# Side-chain swaps in a minibinder against prefoldin subunit 2

The target was prefoldin subunit 2 from Diptera.

Target sequence: MSSEQIKNAKLIENEFQQLRNEQRNLVDNLGTLEMDLKEHKNVIETLKTVDPDRKCFRLIDGLLCERTVRVVMPQLIENKDLLEKNITKVTEDIIKKGEQINKYKQEHNIKFRGERAAGAGE

Starting minibinder: QPALNFLVIVQRTRPESGRMSPEDRAALRALLGRIEEARAAGEEPSFEEIQELARLYERANSSVRLRVGTVSEFLEALRAL

Structure prediction before any mutation:
């Protein structure tokens, strides 16, 4: 193989690996979102059984605020709904990335076949 | 003991930024001791003590994104560390 063919093969492999890494990151993000959604659902169900006027303290990234269950519940439900939307979006992005990966793989298999056919003329 | 039955909701919106330092562990032991002495005397934790408890819980439990429990339950969890 020529020096140029070696450089081209390396660039193709690097790009393919980058696409795979991007999909892996999306899948990892989805797992985090799904766990966060499960935690929100569990907390919301617990709080549904509690007096809405019951005092609660909410700590968000180090800031503690005095609230009631009545005030906190709509905020948690809104967060849960946003998580569901984000999960849908990330799931769609994973599918689109998979299609991108398959298209990239198909395109370069065709190019590699043409290159092998030239070499096979030996 | 009404303050021990208060609900605490701990929520992390960002990746873990801190860990339990030796200073944090000393603060935790001091806080737990102070609360135990107050309980024996029939006294309630202050808002500042609940805030410190929740903050120490957050540092000790970096993987938790959302948790609810009573002050007493968070005390028990921290005591086990």
């Amino acid at each position: 193989m020529s020096s140029e063919q070696i450089k081209n093969a390396k660039l193709i492999e690097n790009e393919f690996q980058q696409l795979r890494n991007e999909q892996r990151n999306l899948v990892d993000n989805l797992g985090t979102l799904e766990m966060d959604l499960k935690e929100h659902k569990n907390v919301i169900e617990t709080l549904k059984t509690v007096d809405p006027d019951r005092k609660c303290f909410r700590l968000i990234d180090g800031l503690l605020c005095e609230r009631t269950v009545r005030v906190v519940m709509p905020q948690l439900i809104e967060n849960k709904d946003l998580l569901e939307k984000n999960i849908t979006k990330v799931t769609e992005d994973i599918i689109k990335k998979g299609e991108q990966i398959n298209k990239y793989k198909q395109e370069h298999n065709i190019k590699f076949r043409g290159e092998r056919a030239a070499g096979a003329g030996e | 003991q009404p303050a021990l039955n208060f609900l605490v909701i701990v929520q992390r919106t960002r990746p873990e930024s801190g860990r339990m330092s030796p200073e944090d562990r000393a603060a935790l032991r001091a806080l737990l001791g102070r609360i135990e002495e107050a309980r024996a005397a029939g006294e309630e934790p202050s808002f500042e003590e609940i805030q410190e408890l929740a903050r120490l819980y957050e540092r000790a439990n970096s993987s938790v994104r959302l948790r609810v429990g009573t002050v007493s339950e968070f005390l028990e969890a921290l005591r086990a560390l």

All structures and outcomes here were predicted by a model, and none was measured.

## The binder's strands and second helix

The first mutant combined A54W, L66M and V68I, and predicted affinity decreased sharply. In the starting design, binder A54 lay against target L59, while L66 and V68 on the second strand met the target helix around V43. The mutant could not be placed reliably; crowding by tryptophan was one possible cause.

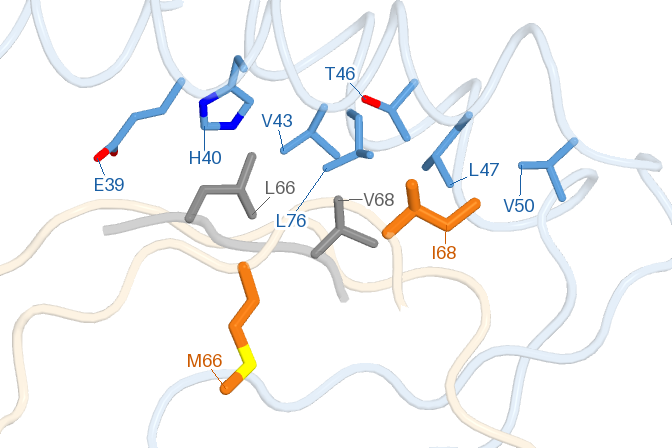
L66M and V68I overlaid on the starting pose near target H40, V43 and T46, with old side chains gray, new ones orange and target residues blue. These views use one predicted model apiece and draw its polar contacts as dashes; the text goes by what most predictions agree on, which may be fewer bonds.

E58F with L66Y was predicted to bind far worse. Binder E58, on the second helix, had touched target L59, and L66 had nestled among target E39, H40, V43 and L76. Aromatic rings may have been too bulky, though no dependable complex emerged to show it.

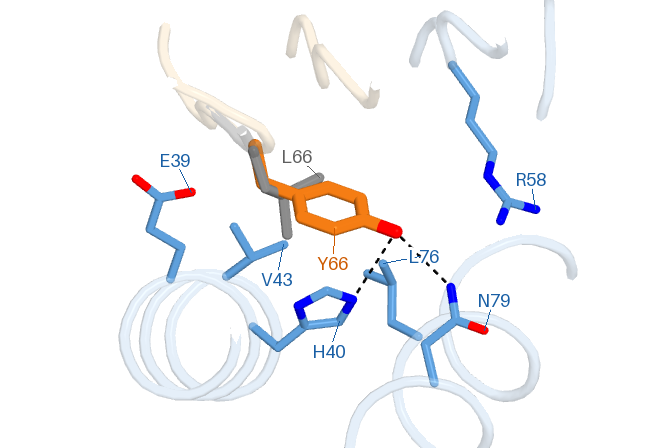
L66Y among target E39, H40, V43 and L76.

With F47W and R65E, computed binding went down steeply and the binding mode became uncertain. Binder F47 had covered target F57 and L64, and loop residue R65 had rested on target T32 and D36. A glutamate there could repel D36, or the larger ring could fit poorly.

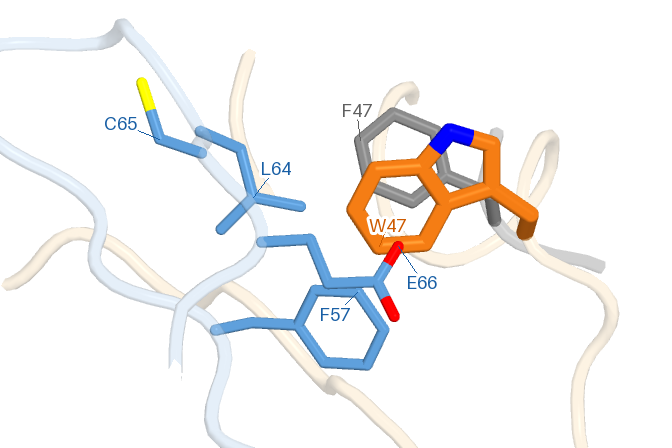
F47W overlaid on the starting pose beside target F57 and L64.

L7V, R12A and A54V together were predicted to be very damaging. Binder L7, on the first strand, had paired its backbone with target F57 and leaned on target V50, R54 and C56; binder R12 had only grazed target D61. Valine might underfill position 7 or crowd position 54, but the model gave no clear arrangement.

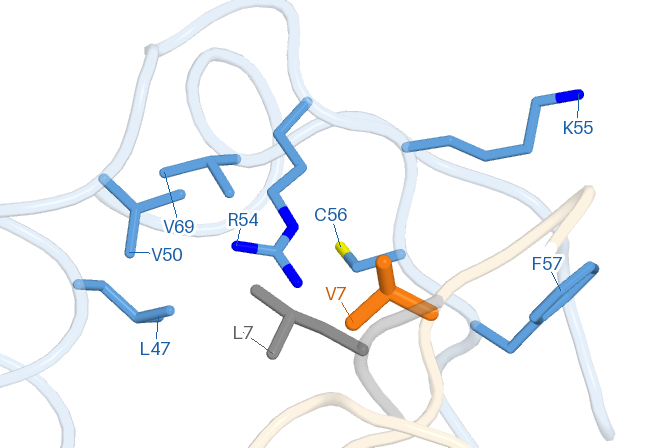
L7V overlaid on the starting pose near target V50, R54 and C56.

Predicted affinity decreased for R12Q, T13S and I50V. Binder T13 had hydrogen-bonded to target D61, and binder I50 had touched target F57. Serine keeps a hydroxyl and valine stays nonpolar, but each loses a carbon, which may have loosened packing. The new contacts were unresolved.

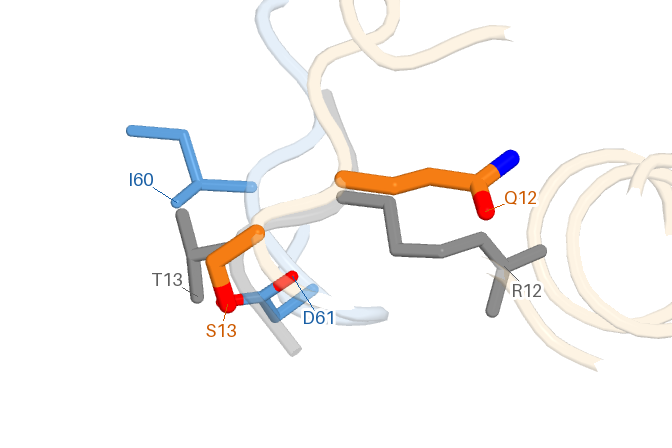
T13S and R12Q beside target I60 and D61.

The mutant carrying Q11R and R65M was predicted to bind much worse. Binder Q11 had hydrogen-bonded to target R58 and paired its backbone with target L59 and D61. Methionine removed a positive charge near target D36, and arginine may have disturbed the bonding at 11, although no trustworthy structure confirmed an effect of either.

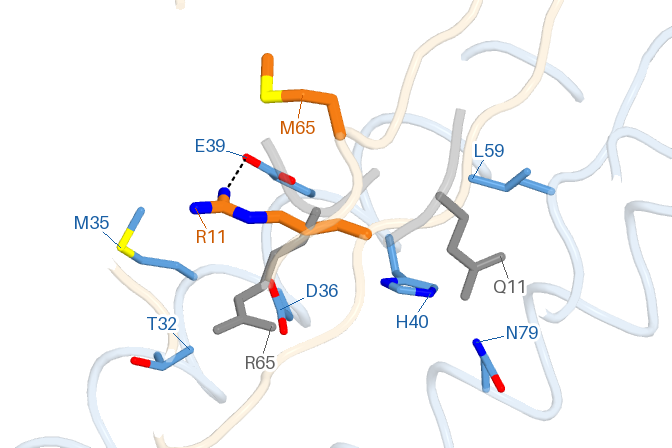
Q11R and R65M with target T32, D36, H40 and L59.

N5K, L7F and I50V sent computed binding far down. The backbone of binder N5 had hydrogen-bonded to target R54, close to where binder L7 sat. With no settled placement, a poor fit for phenylalanine or thinner cover of target F57 by valine remained conjecture.

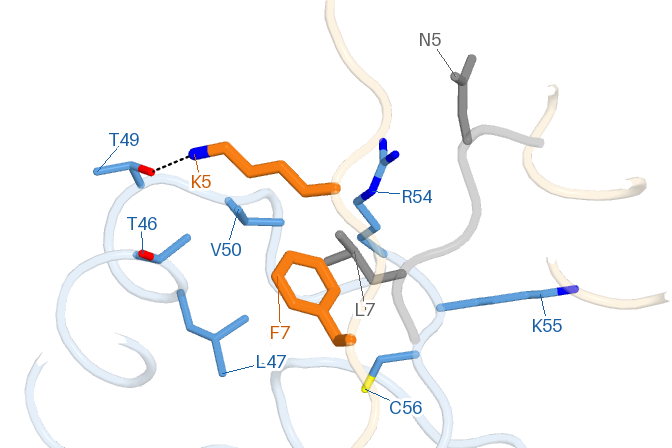
L7F and N5K near target V50, R54 and C56.

For L7V, V10M and Q11Y, predicted affinity decreased greatly. All lay on the binder's first strand, where V10 had only brushed target L59. Changing side chains at both ends may have upset strand pairing, but the complex was too uncertain to tell. The starting design remained the current lead.

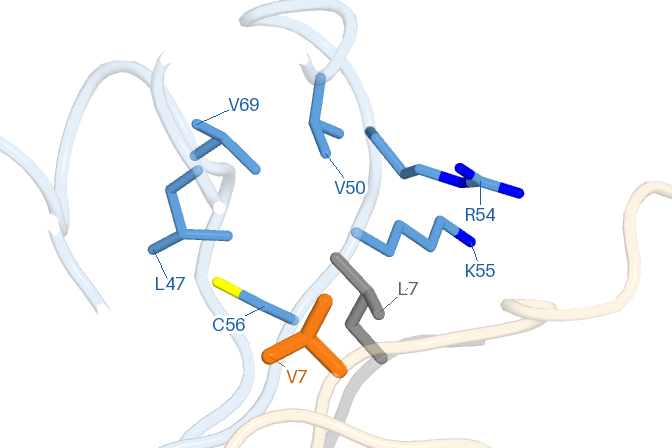
L7V with target L47, V50, C56 and V69.

## Around target V43, F57 and L64

F6H with V68A was predicted to bind better, and became the current lead. Binder H6 kept phenylalanine's contact with target F57 but not K55, and A68 kept target V43 but not T46. Elsewhere, binder Q51 gained a hydrogen bond to the target L64 backbone and binder R55 reached target G62, while binder L7 left target V50 and Q11 lost its backbone pairing. The smaller side chains may have let the second helix settle closer, though neither swap was tested alone.

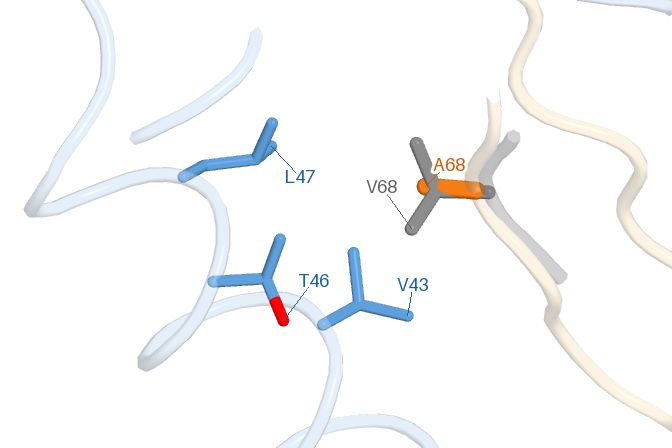
V68A beside target V43, T46 and L47.

Q51A and E76R were predicted to be tolerated, with binding about unchanged, and were not kept. Binder A51 still touched target L64 without the hydrogen bond, and binder position 76 had no lasting contact either way. Renewed backbone bonds, from binder Q11 to target L59 and binder T13 to target D61, may have offset the loss.

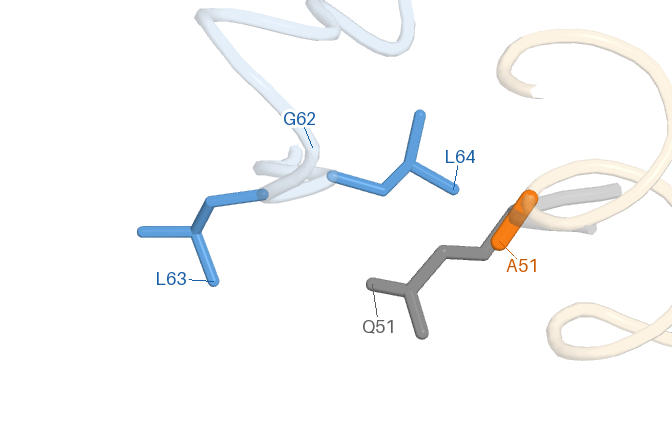
Q51A near target G62, L63 and L64.

Computed binding went down heavily with V8K and R67Q. Binder V8 had only skimmed target F57 and L64, as R67 had target E39 and V43, so the old contacts explained little and the new ones were undetermined. A charge beside that nonpolar patch may have been costly.

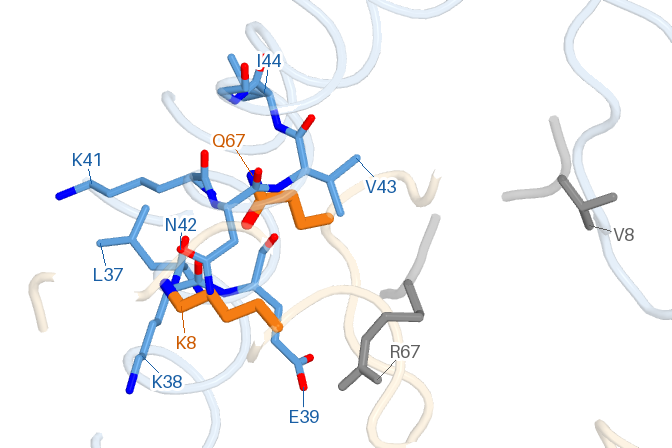
R67Q and V8K overlaid on the lead's pose, with target E39, N42 and V43.

V10F, Q11W and R65N were predicted to be severely damaging. In the current lead, Q11 hydrogen-bonded to target R58, and R65 lay on target D36 with its backbone bonded to target E39. Large rings on the first strand might have obstructed docking; the model found no convincing fit.

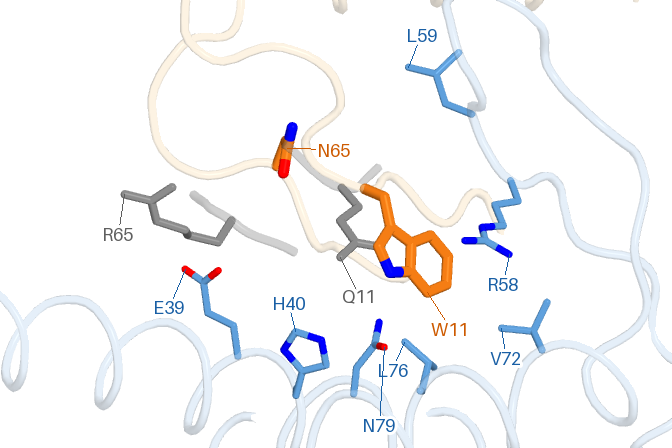
Q11W and R65N with target E39, H40, R58 and L59.

With N5T and L66T, predicted affinity decreased. Binder T5 preserved the backbone bond to target R54. Binder T66 gained hydrogen bonds to target D36 and H40 but lost leucine's contacts with target V43 and L76, suggesting that polar bonds were a poor substitute for nonpolar packing here.

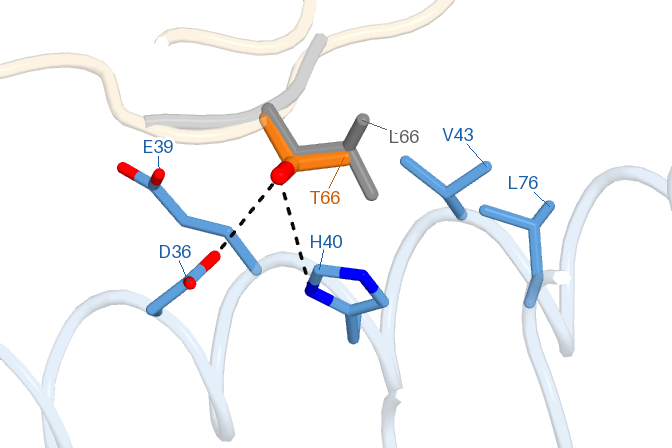
L66T among target D36, E39, H40, V43 and L76.

E58Q plus L66K was predicted to bind far worse. Binder E58 had rested on target L59, and binder L66 on the target helix. Lysine might seem a partner for target E39, but it would also bring charge toward nonpolar V43 and L76. No reliable geometry was available to check this.

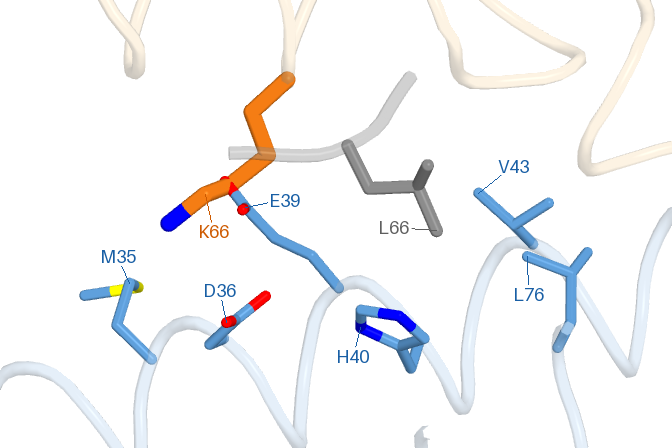
L66K overlaid on the lead's pose near target E39, V43 and L76.

Computed binding went down for Q11R with R55L. Binder R11 exchanged the bond to target R58 for a salt bridge with target D36 and a hydrogen bond to H40. Binder L55 touched target L59 and G62 but lost arginine's bond to the G62 backbone, and binder T13 lost its bond to target D61. The gains apparently did not repay these losses.

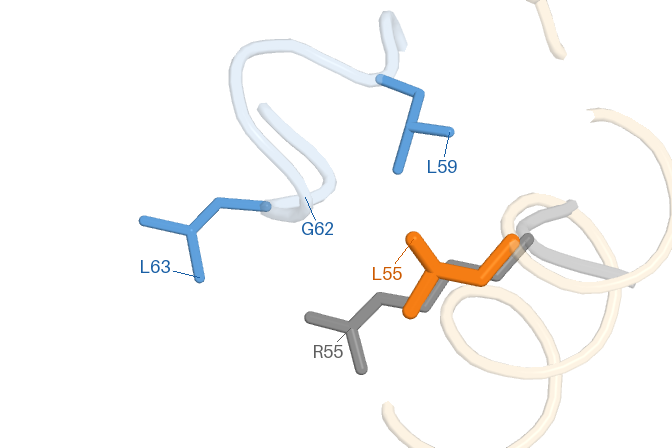
R55L beside target L59, G62 and L63.

N5W, I50F and R67Y brought a large decrease in predicted affinity. In the current lead, N5 bonded through its backbone to target R54, I50 touched target L64, and R67 hardly reached the target helix. The added aromatic bulk may not have fitted, though the mutant's placement was unclear.

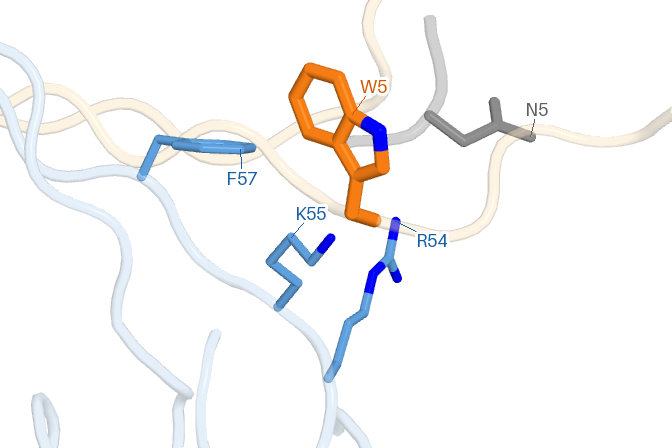
N5W overlaid on the lead's pose near target R54, K55 and F57.

V8M, I50L and V64H were predicted to be advantageous, and all passed into the current lead. Binder M8 settled onto target F57, which valine had scarcely reached, and L50 turned there from target L64. Binder H64 lay against target E39, and R65 gained a salt bridge with target D36. Binder I9 lost contact with target R58, and T13 its bond to target D61. Fuller cover of F57 plausibly helped, but no swap was isolated.

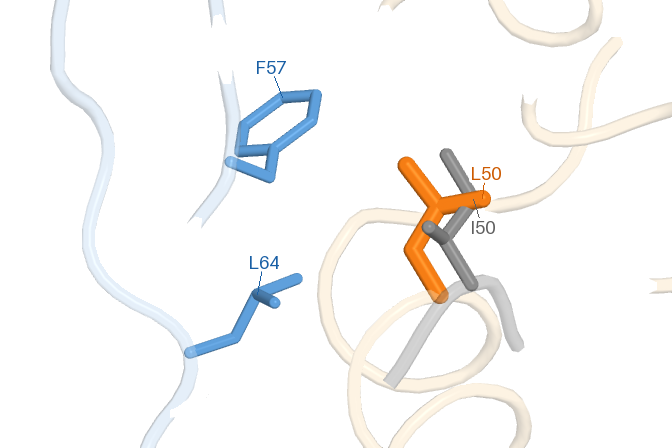
I50L with target F57 and L64.

## Binder position 66 and the target helix

Predicted affinity increased with Q1S and L66I, making this mutant the current lead. Binder position 1 had no persistent target contact, which pointed toward I66 without proving it. Like leucine, it met target E39, H40 and V43, while binder R65 lost target T32, so the contacts did not explain the gain. Isoleucine's preference for strands may have contributed.

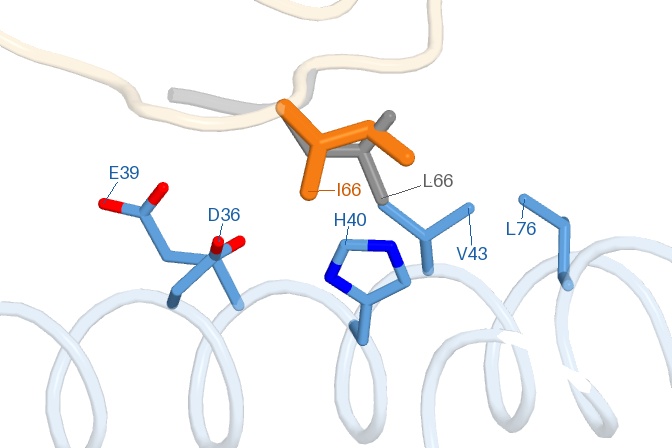
L66I among target E39, H40 and V43.

Q51A, E58V and I66L were predicted to bind far worse and were dropped. The binder shifted, and these positions lost their respective holds on target L64, L59 and the helix around H40. Q51A had been tolerated in another mutant and L66 had served in earlier leads, so suspicion fell on E58V or the combination.

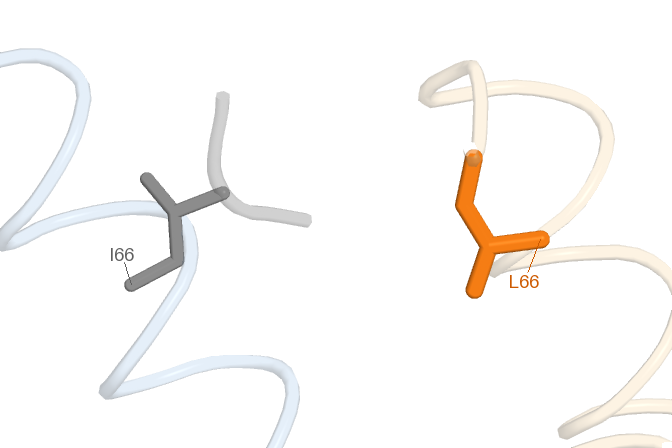
I66L with the old binder overlaid on the new pose, where no target residue is near enough to draw.

## What the target wants from a binder

The best design carried Q1S, F6H, V8M, I50L, V64H, L66I and V68A. It was predicted to bind far better than the start, with a confidently modelled interface.

Final sequence: SPALNHLMIVQRTRPESGRMSPEDRAALRALLGRIEEARAAGEEPSFEELQELARLYERANSSHRIRAGTVSEFLEALRAL

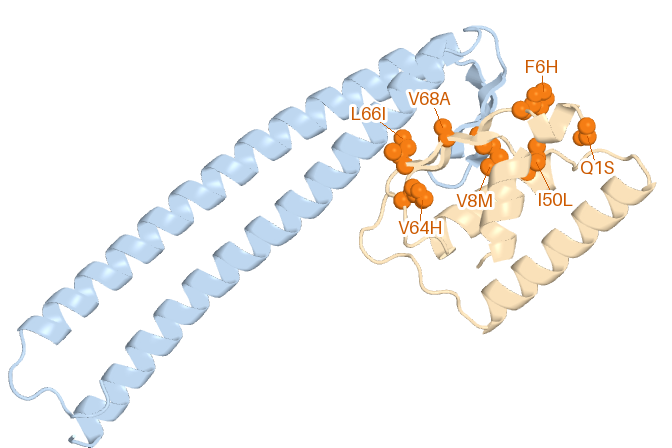
The whole final complex, with the target pale blue, the binder pale orange and side chains that differ from the start as orange spheres.

The predictions favored a binder strand whose L7 and I9 paired with the target backbone at K55, F57 and L59 while supplying aliphatic packing. They also favored a largely nonpolar cover over target F57, formed by binder H6, M8, F47 and L50. On the binder's second helix, small A54 and longer E58 rested on target L59, while the hydrogen-bond donors Q51 and R55 reached the target backbone at L64 and G62.

Against the target helix, the preferred binder had a branched nonpolar residue at 66, with isoleucine in the best design. Around it, binder H64 met target E39, positively charged R65 lay by target D36, and small A68 touched target V43.

The predictions disfavored mutants with polar, charged or aromatic residues at binder position 66, lysine at 8, extra aromatic bulk along the first strand or second helix, or replacements for L7, Q11, A54, E58 or R65. Every mutant combined swaps, so these preferences for individual positions remain inferences.